# Reworking a minibinder against a flavin reductase

The binder covered a patch of a Pseudomonadota flavin reductase made up of short helical stretches, neighbouring loops and a few strand residues, with several arginines among them.

Target sequence: MPPITPVSPAACAAALPAEKAQAAFSPREFRNALGQFASGVVIISTAHCGDAHAMTANAFMSGSLEPPLILVCVARSARMHEKIERAGSFGISVLNQAQIDASDHFAGRSPPDFVPSFTHIGDLPVVAGANIQLAAELRHVYPCGDHTLFVGEVSALLVRDAVEPPLLFYGGRYTQIAS

Starting 70-residue minibinder: MLSVEEAREIIKRQLRRDIKFYEEQLKYIEEDPGLFPDDYQRIADLKWVIKMDKALLNGDYEEFERVKNQ

The two are predicted to dock like this:
């Protein structure tokens, strides 16, 4: 049986030069283009030795069914980055359209008088009332430019009894599924 | 073999590169904040890490610890 060989450098030439003096697009152009990709909104949460933290994100996806893996992509500059590494685990709360205030709060834009409400999976805080709440154990950590890709194996999954329409984000604003 | 002074200069050079990189990211996000749901937290986090790295670059370890524990 022939060994599995990495794709040759020649076969990857179109992806290759990290040395370009100027990219074909600006960071602003790239951010604007990616803003056209509609997403749900999640809250990433951690807890470790009494230190709990949560942040709003949309860089979340499923990764595998067996084992059940999810992925989050977290900036190396984020406070959450070190906290996930220390905790070795993280929670995910998939928000519904009634939870804009929670999204703003954990994005550093807390509405006046908003107080977040949590439940817990073991020690992990998760946002109360979210459509989906997950607990994941950290399995893989990959460099991803100025981010790290954290891969977690899901150990607990809770789904709201009456699932509400999801909170969506598109074009720089919250939105909802059209009626 | 690296002397202590050579090692310190390598670390300072890396801090200067990191600070420049984070300041550029901050500029691009601040030009159009809110394009992603976490943009305002990213701005806050970038300011936090820049402050820590500048404190380290200046040898101000009291300021570094103060900022890190905010």
């Amino acid at each position: 049986m022939p060994p599995i060989t990495p794709v040759s450098p020649a076969a990857c030439a179109a992806a290759l030069p990290a040395e370009k003096a100027q990219a074909a697009f600006s960071p602003r152009e790239f951010r604007n283009a990616l803003g056209q990709f509609a997403s749900g909104v999640v809250i990433i949460s951690t807890a470790h030795c009494g230190d709990a933290h949560a942040m709003t994100a949309n860089a979340f996806m499923s990764g595998s069914l067996e084992p059940p893996l999810i992925l989050v992509c977290v900036a190396r500059s984020a406070r959450m980055h070190e906290k996930i590494e220390r905790a070795g685990s993280f929670g995910i709360s998939v928000l519904n359209q009634a939870q804009i205030d929670a999204s703003d709060h954990f994005a550093g834009r807390s509405p006046p008088d908003f107080v977040p409400s949590f439940t817990h999976i073991g020690d992990l805080p998760v946002v109360a009332g979210a459509n989906i709440q997950l607990a994941a154990e950290l399995r893989h950590v990959y460099p991803c430019g100025d981010h790290t890709l954290f891969v977690g194996e899901v150990s607990a999954l809770l789904v709201r009894d009456a699932v509400e329409p999801p909170l969506l984000f598109y074009g720089g604003r919250y939105t909802q599924i059209a009626s | 073999m690296l002397s202590v002074e050579e090692a310190r200069e390598i670390i300072k050079r890396q801090l200067r590169r990191d600070i420049k990189f984070y300041e550029e990211q901050l500029k691009y996000i601040e030009e159009d904040p809110g394009l992603f749901p976490d943009d305002y937290q990213r701005i806050a986090d970038l300011k936090w890490v820049i402050k820590m790295d500048k404190a380290l670059l200046n040898g101000d370890y009291e300021e570094f610890e103060r900022v890190k524990n905010q």

Binding was never measured; every structure and outcome here came from a prediction model. Each trial altered the best design so far, called the parent. Changed residues always belong to the binder.

## Trial 1

Gln25 to Leu was paired with Gly34 to Ala. Gln25, in the first helix, had hydrogen-bonded to target Asp146, while loop residue Gly34 grazed target Phe169 and Gly172. Per the model, the pair probably impaired recognition, and it was dropped. Leu25 still lay against target Asp146 but could not hydrogen-bond to it, a plausible cost. Ala34 added no contact.

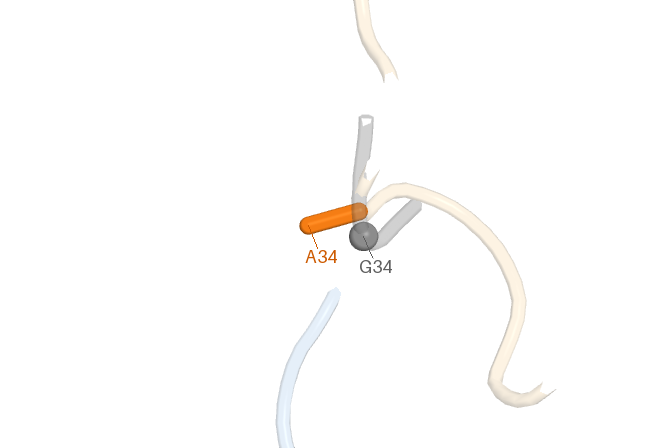
Gly34 to Ala, with no target residue near enough to draw; close-ups show old side chains in gray, new ones in orange and target residues in blue. Each close-up shows one of several predicted models, with close polar atoms joined by dashes; a bond that most other predictions lack is treated as absent in the text.

## Trial 2

The changes were Asp32 to Trp, Phe36 to Val and Leu46 to Glu. In the loop, Asp32 had made a backbone hydrogen bond with target Arg31, and Phe36 had rested on target Arg31 and Leu34. Leu46, in the second helix, skimmed target Ser77. Predicted binding was far weaker, and the parent stayed. No reliable pose emerged, so losing the aromatic ring was only one possible cause.

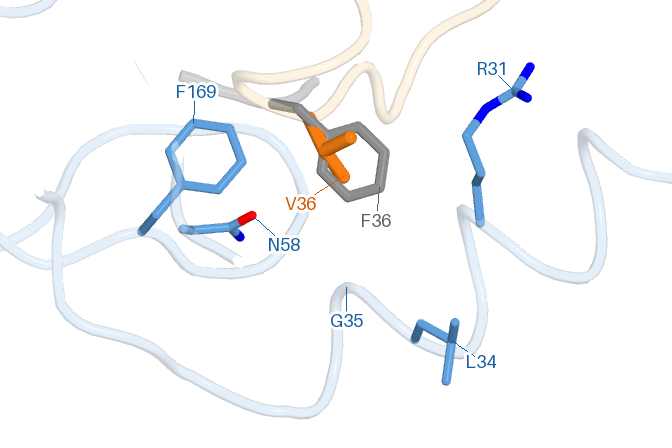
Phe36 to Val, with target Arg31, Leu34, Gly35, Asn58 and Phe169.

## Trial 3

Phe21 to Leu, Tyr28 to Glu and Asp32 to Asn came together. Phe21 and Tyr28, both in the first helix, had leaned on target Asp146 and Pro27 respectively; Asp32 had the backbone bond to target Arg31. This form was predicted to perform better and became the parent.

Glu28 formed salt bridges with target Arg28 and Arg31. Binder Asn32 kept the backbone bond, touched target Arg28 and hydrogen-bonded to the target's own Asn32. Leu21 made no lasting contact, and binder Ile29 left target Arg31. Charge pairing probably helped, though no change was isolated.

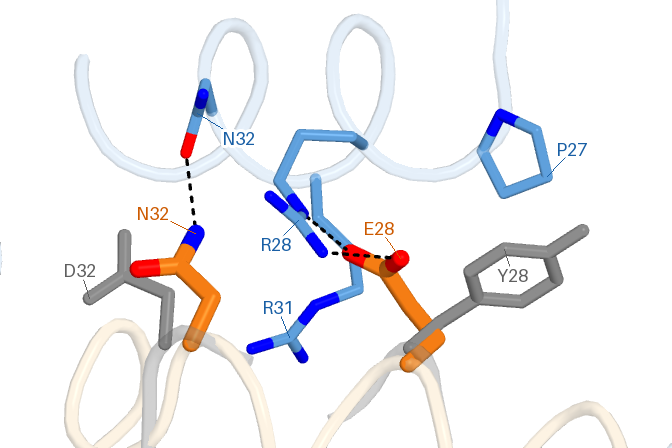
Tyr28 to Glu and Asp32 to Asn, with target Pro27, Arg28, Arg31 and Asn32.

## Trial 4

Glu31 to Gln and Asp45 to Leu replaced two acids. Glu31, in the first helix, had paired with target Arg28; Asp45, in the second, had touched target Ala78 and paired with target Arg79. The changes greatly destabilized the modelled complex and were discarded. The binder could not be placed with confidence, perhaps because both ends of the interface had lost charge pairing.

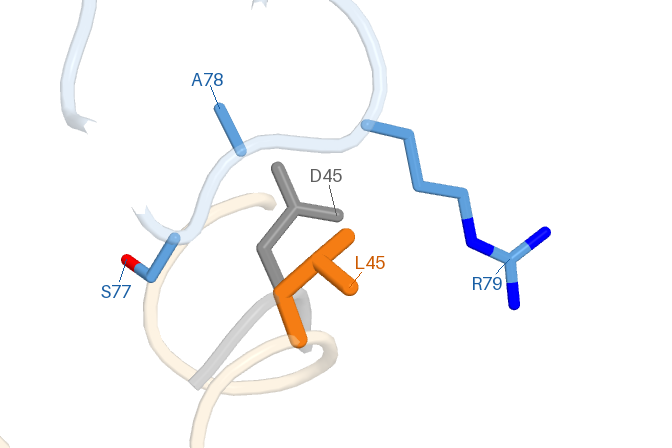
Asp45 to Leu, with target Ser77, Ala78 and Arg79.

## Trial 5

Glu28 to Gln accompanied Val49 to Thr. Glu28 had bridged target Arg28 and Arg31, and Val49, in the second helix, had sat against target Ser77. The result was a looser predicted binder and was set aside. Gln28 only brushed the arginines, whereas Thr49 gained a hydrogen bond to the backbone of target Ser77. Since glutamine is close to glutamate in shape, the missing charge seemed the likelier cause.

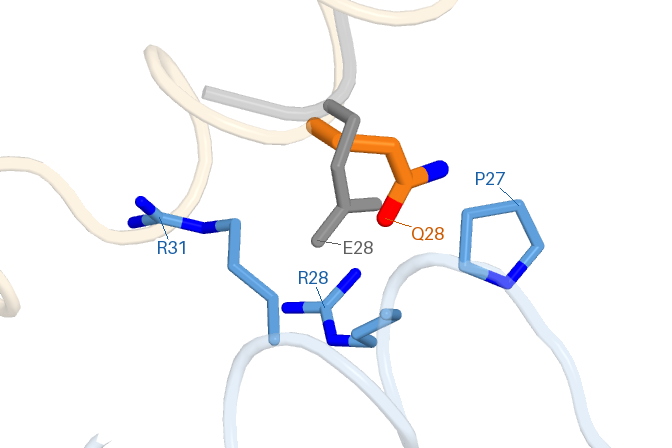
Glu28 to Gln, with target Pro27, Arg28 and Arg31.

## Trial 6

This trial combined Glu31 to Ala, Phe36 to Met and Val49 to Ala. The old residues had contacted target Arg28, the target's Arg31, Leu34 and Gly35, and target Ser77, respectively. The prediction placed the variant far below the parent, which was retained.

Neither alanine held a contact, and Met36 reached only target Arg31. Binder Glu28 also lost its bridge to target Arg28, and binder Asn32 its backbone bond, suggesting that the whole grip on this target helix had loosened.

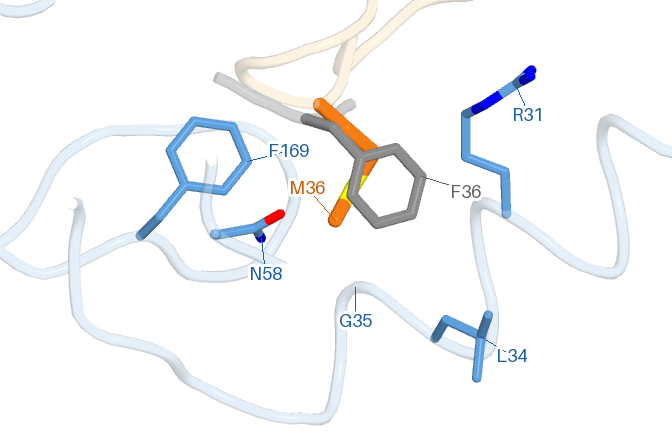
Phe36 to Met, with target Arg31, Leu34, Gly35, Asn58 and Phe169.

## Trial 7

Glu28 to Tyr, Leu35 to Lys and Asp45 to Glu were tried. Glu28 had paired with target Arg28 and Arg31, loop residue Leu35 had lain on target Arg31 and Asn32, and Asp45 had paired with target Arg79. According to the model, recognition was probably badly impaired, so nothing was kept. There was no trustworthy pose, but removing an acid and adding a lysine beside target Arg31 could have been electrostatically costly.

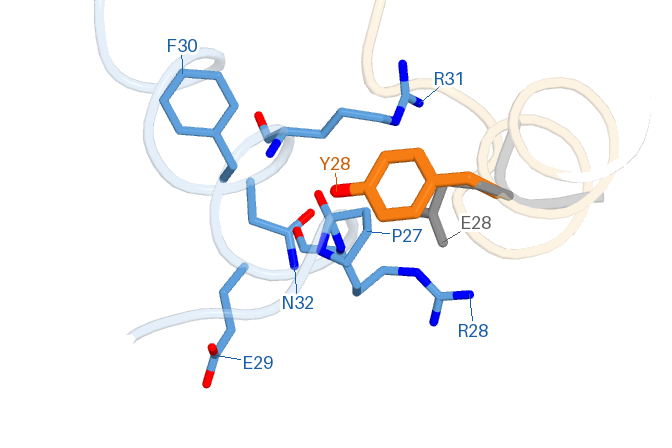
Glu28 to Tyr overlaid on the parent's pose, with target Pro27 through Asn32.

## Trial 8

Asp38 to Thr was combined with Ala44 to Arg. Asp38, in the loop, had lightly touched target Met55, Thr56 and Ala107; Ala44, in the second helix, had no stable partner. The binding prediction came back weaker, and the parent stood.

Thr38 met target Ala57, and Arg44 hydrogen-bonded to the backbone of target Gly108. These added contacts did not explain the decline, though a more positive binder may have suited the arginine-rich surface poorly.

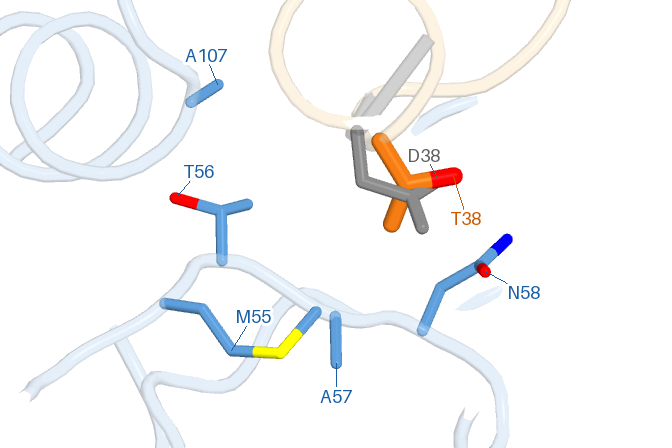
Asp38 to Thr, with target Met55, Thr56, Ala57, Asn58 and Ala107.

## Trial 9

The changes were Ala44 to Asp and Val49 to Ala. Ala44 had lacked a steady contact, and Val49 had rested on target Ser77. In the model this form outperformed the parent, and both changes were carried forward.

Asp44 joined Asp45 in pairing with target Arg79, and Ala49 still reached target Ser77. Binder Gln70 gained a backbone hydrogen bond with target Arg79, while Glu28 slipped off target Pro27. The added salt bridge was the likeliest benefit, although Asp44 was never tested alone.

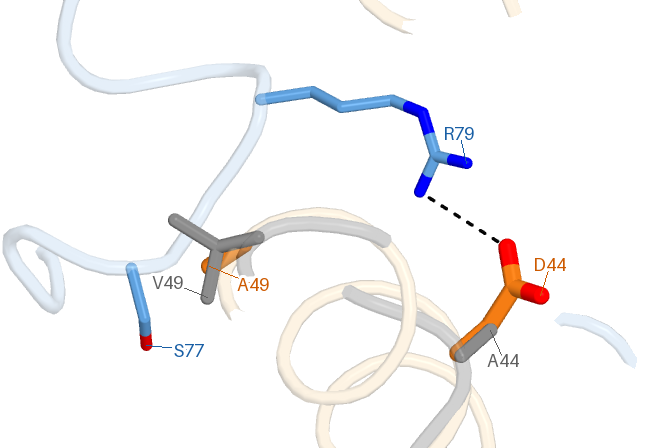
Val49 to Ala and Ala44 to Asp, with target Ser77 and Arg79.

## Trial 10

Asn32 to Trp, Leu35 to Thr and Ala49 to Gln followed. Binder Asn32 had hydrogen-bonded to target Arg31 and Asn32, Leu35 had covered the same residues, and Ala49 had touched target Ser77. The changes destabilized the computed complex and were not adopted.

Trp32 made only glancing contacts, Thr35 kept just target Arg31, and Gln49 stayed on target Ser77. Binder Glu28 lost its bridge to target Arg31. The bulky indole probably fitted this polar spot poorly.

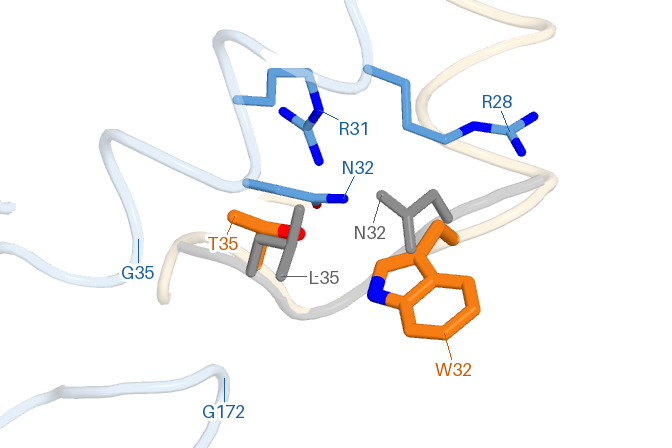
Leu35 to Thr and Asn32 to Trp, with target Arg28, Arg31, Asn32, Gly35 and Gly172.

## Trial 11

Phe36 to Lys, Tyr40 to Phe and Asp45 to Ala were evaluated. Phe36 had covered target Arg31, Leu34 and Gly35, Tyr40 in the second helix had leaned on target Arg109, and Asp45 had paired with target Arg79. The variant was expected to bind much more loosely and was dropped.

Lys36 traded its packing for a hydrogen bond to target Asn58, while Phe40 kept its contact. Ala45 could not pair with target Arg79, and Asp44 let go too. Lost packing and lost charge pairing probably both contributed.

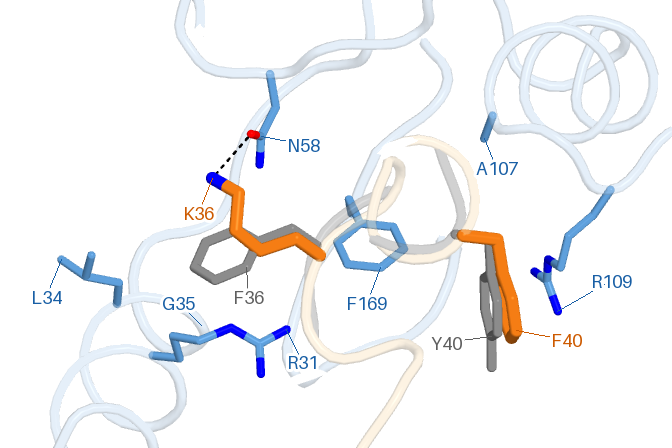
Phe36 to Lys and Tyr40 to Phe, with target residues including Arg31, Leu34, Asn58 and Arg109.

## Trial 12

Glu31 to Leu came with Asp39 to Glu. Glu31 had formed a salt bridge with target Arg28, and Asp39, in the second helix, with target Arg31. Predicted binding fell below that of the parent, which remained.

Leu31 hardly reached target Arg28. Glu39 kept its bridge, but Glu28 lost its own to target Arg31. Either the missing charge or crowding by the longer acid could have been responsible.

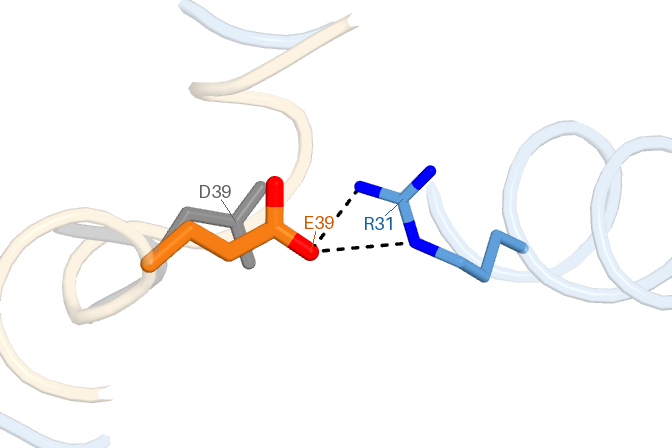
Asp39 to Glu, with target Arg31.

## Trial 13

Leu35 to Phe and Trp48 to Phe were made together. Leu35 had lain across target Arg31 and Asn32, and Trp48, in the second helix, against target Arg79. The model suggested severely impaired recognition, and the pair was discarded. Both phenylalanines kept the same partners, though binder Gln70 lost its bond to target Arg79. The contacts did not account for so large a drop.

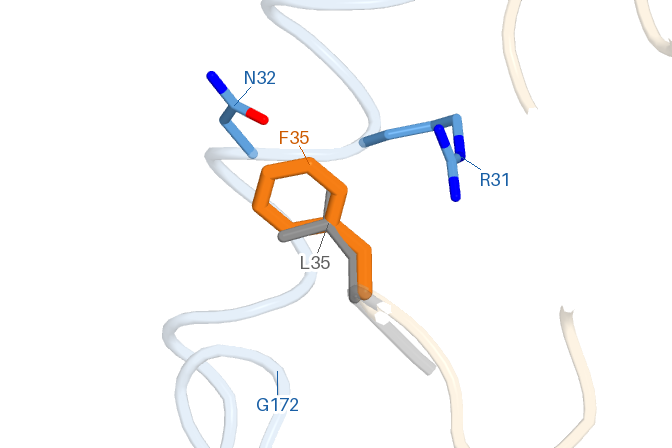
Leu35 to Phe, with target Arg31, Asn32 and Gly172.

## Trial 14

The changes were Tyr22 to Phe and Leu46 to Thr. Tyr22, in the first helix, had pressed against target Ser77, which Leu46 only skimmed. Predicted binding was essentially unchanged, and the parent was kept. Both replacements preserved those contacts, suggesting that neither the tyrosine hydroxyl nor the leucine's bulk mattered much.

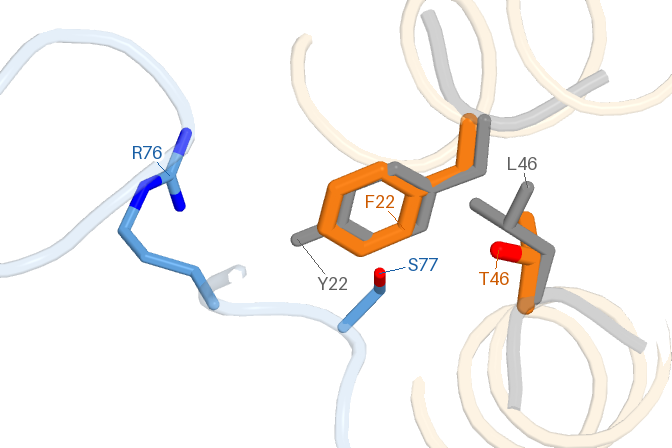
Tyr22 to Phe and Leu46 to Thr, with target Arg76 and Ser77.

## Trial 15

Asp38 to His, Tyr40 to Lys and Leu46 to Val were combined. Asp38 had grazed target Met55, Thr56 and Ala107, Tyr40 had rested on target Arg109, and Leu46 had brushed target Ser77. This form performed far worse in the prediction and was not kept. No dependable pose was found; repulsion between Lys40 and target Arg109 was one possibility.

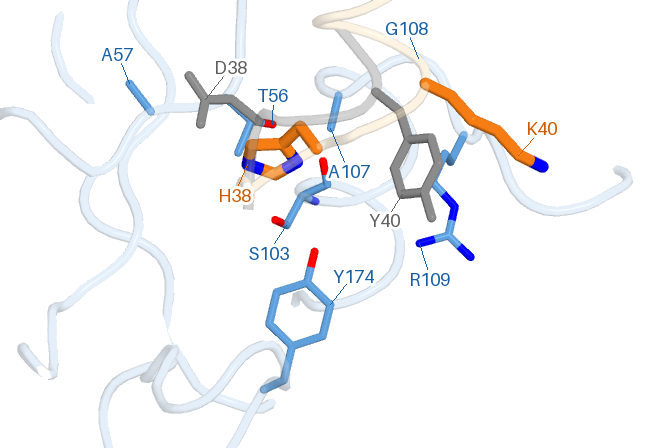
Asp38 to His and Tyr40 to Lys overlaid on the parent's pose, with target residues including Thr56, Ala107 and Arg109.

## The resulting design

The best design came from trial 9 and carried Phe21 to Leu, Tyr28 to Glu, Asp32 to Asn, Ala44 to Asp and Val49 to Ala. It was predicted to bind far better than the start, with a confidently modelled interface.

Final sequence: MLSVEEAREIIKRQLRRDIKLYEEQLKEIEENPGLFPDDYQRIDDLKWAIKMDKALLNGDYEEFERVKNQ

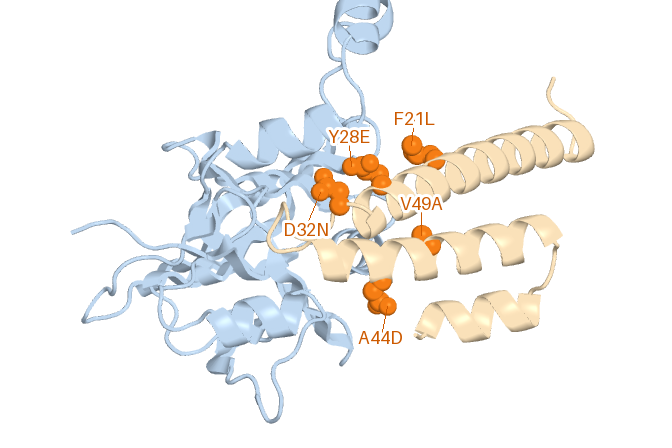
The whole final complex, with the target pale blue, the binder pale orange and side chains that differ from the start as orange spheres.

## What the target wants

The predictions favored acids facing the target's arginines: binder Glu28, Glu31 and Asp39 at target Arg28 and Arg31, and binder Asp44 and Asp45 at target Arg79. They also favored compact hydrogen-bonding amides at binder positions 25 and 32.

Packing came from the binder's Leu35, Phe36 and Pro37 in the loop, and from Tyr40 and Trp48 against target Arg109 and Arg79. Alanine sufficed at binder position 49, and positions 22 and 46 tolerated phenylalanine and threonine.

Because changes came in groups, individual blame remained uncertain. Still, the predictions argued against neutralizing the paired acids, adding lysine or arginine at the interface, placing tryptophan at position 32, or replacing Leu35 or Phe36.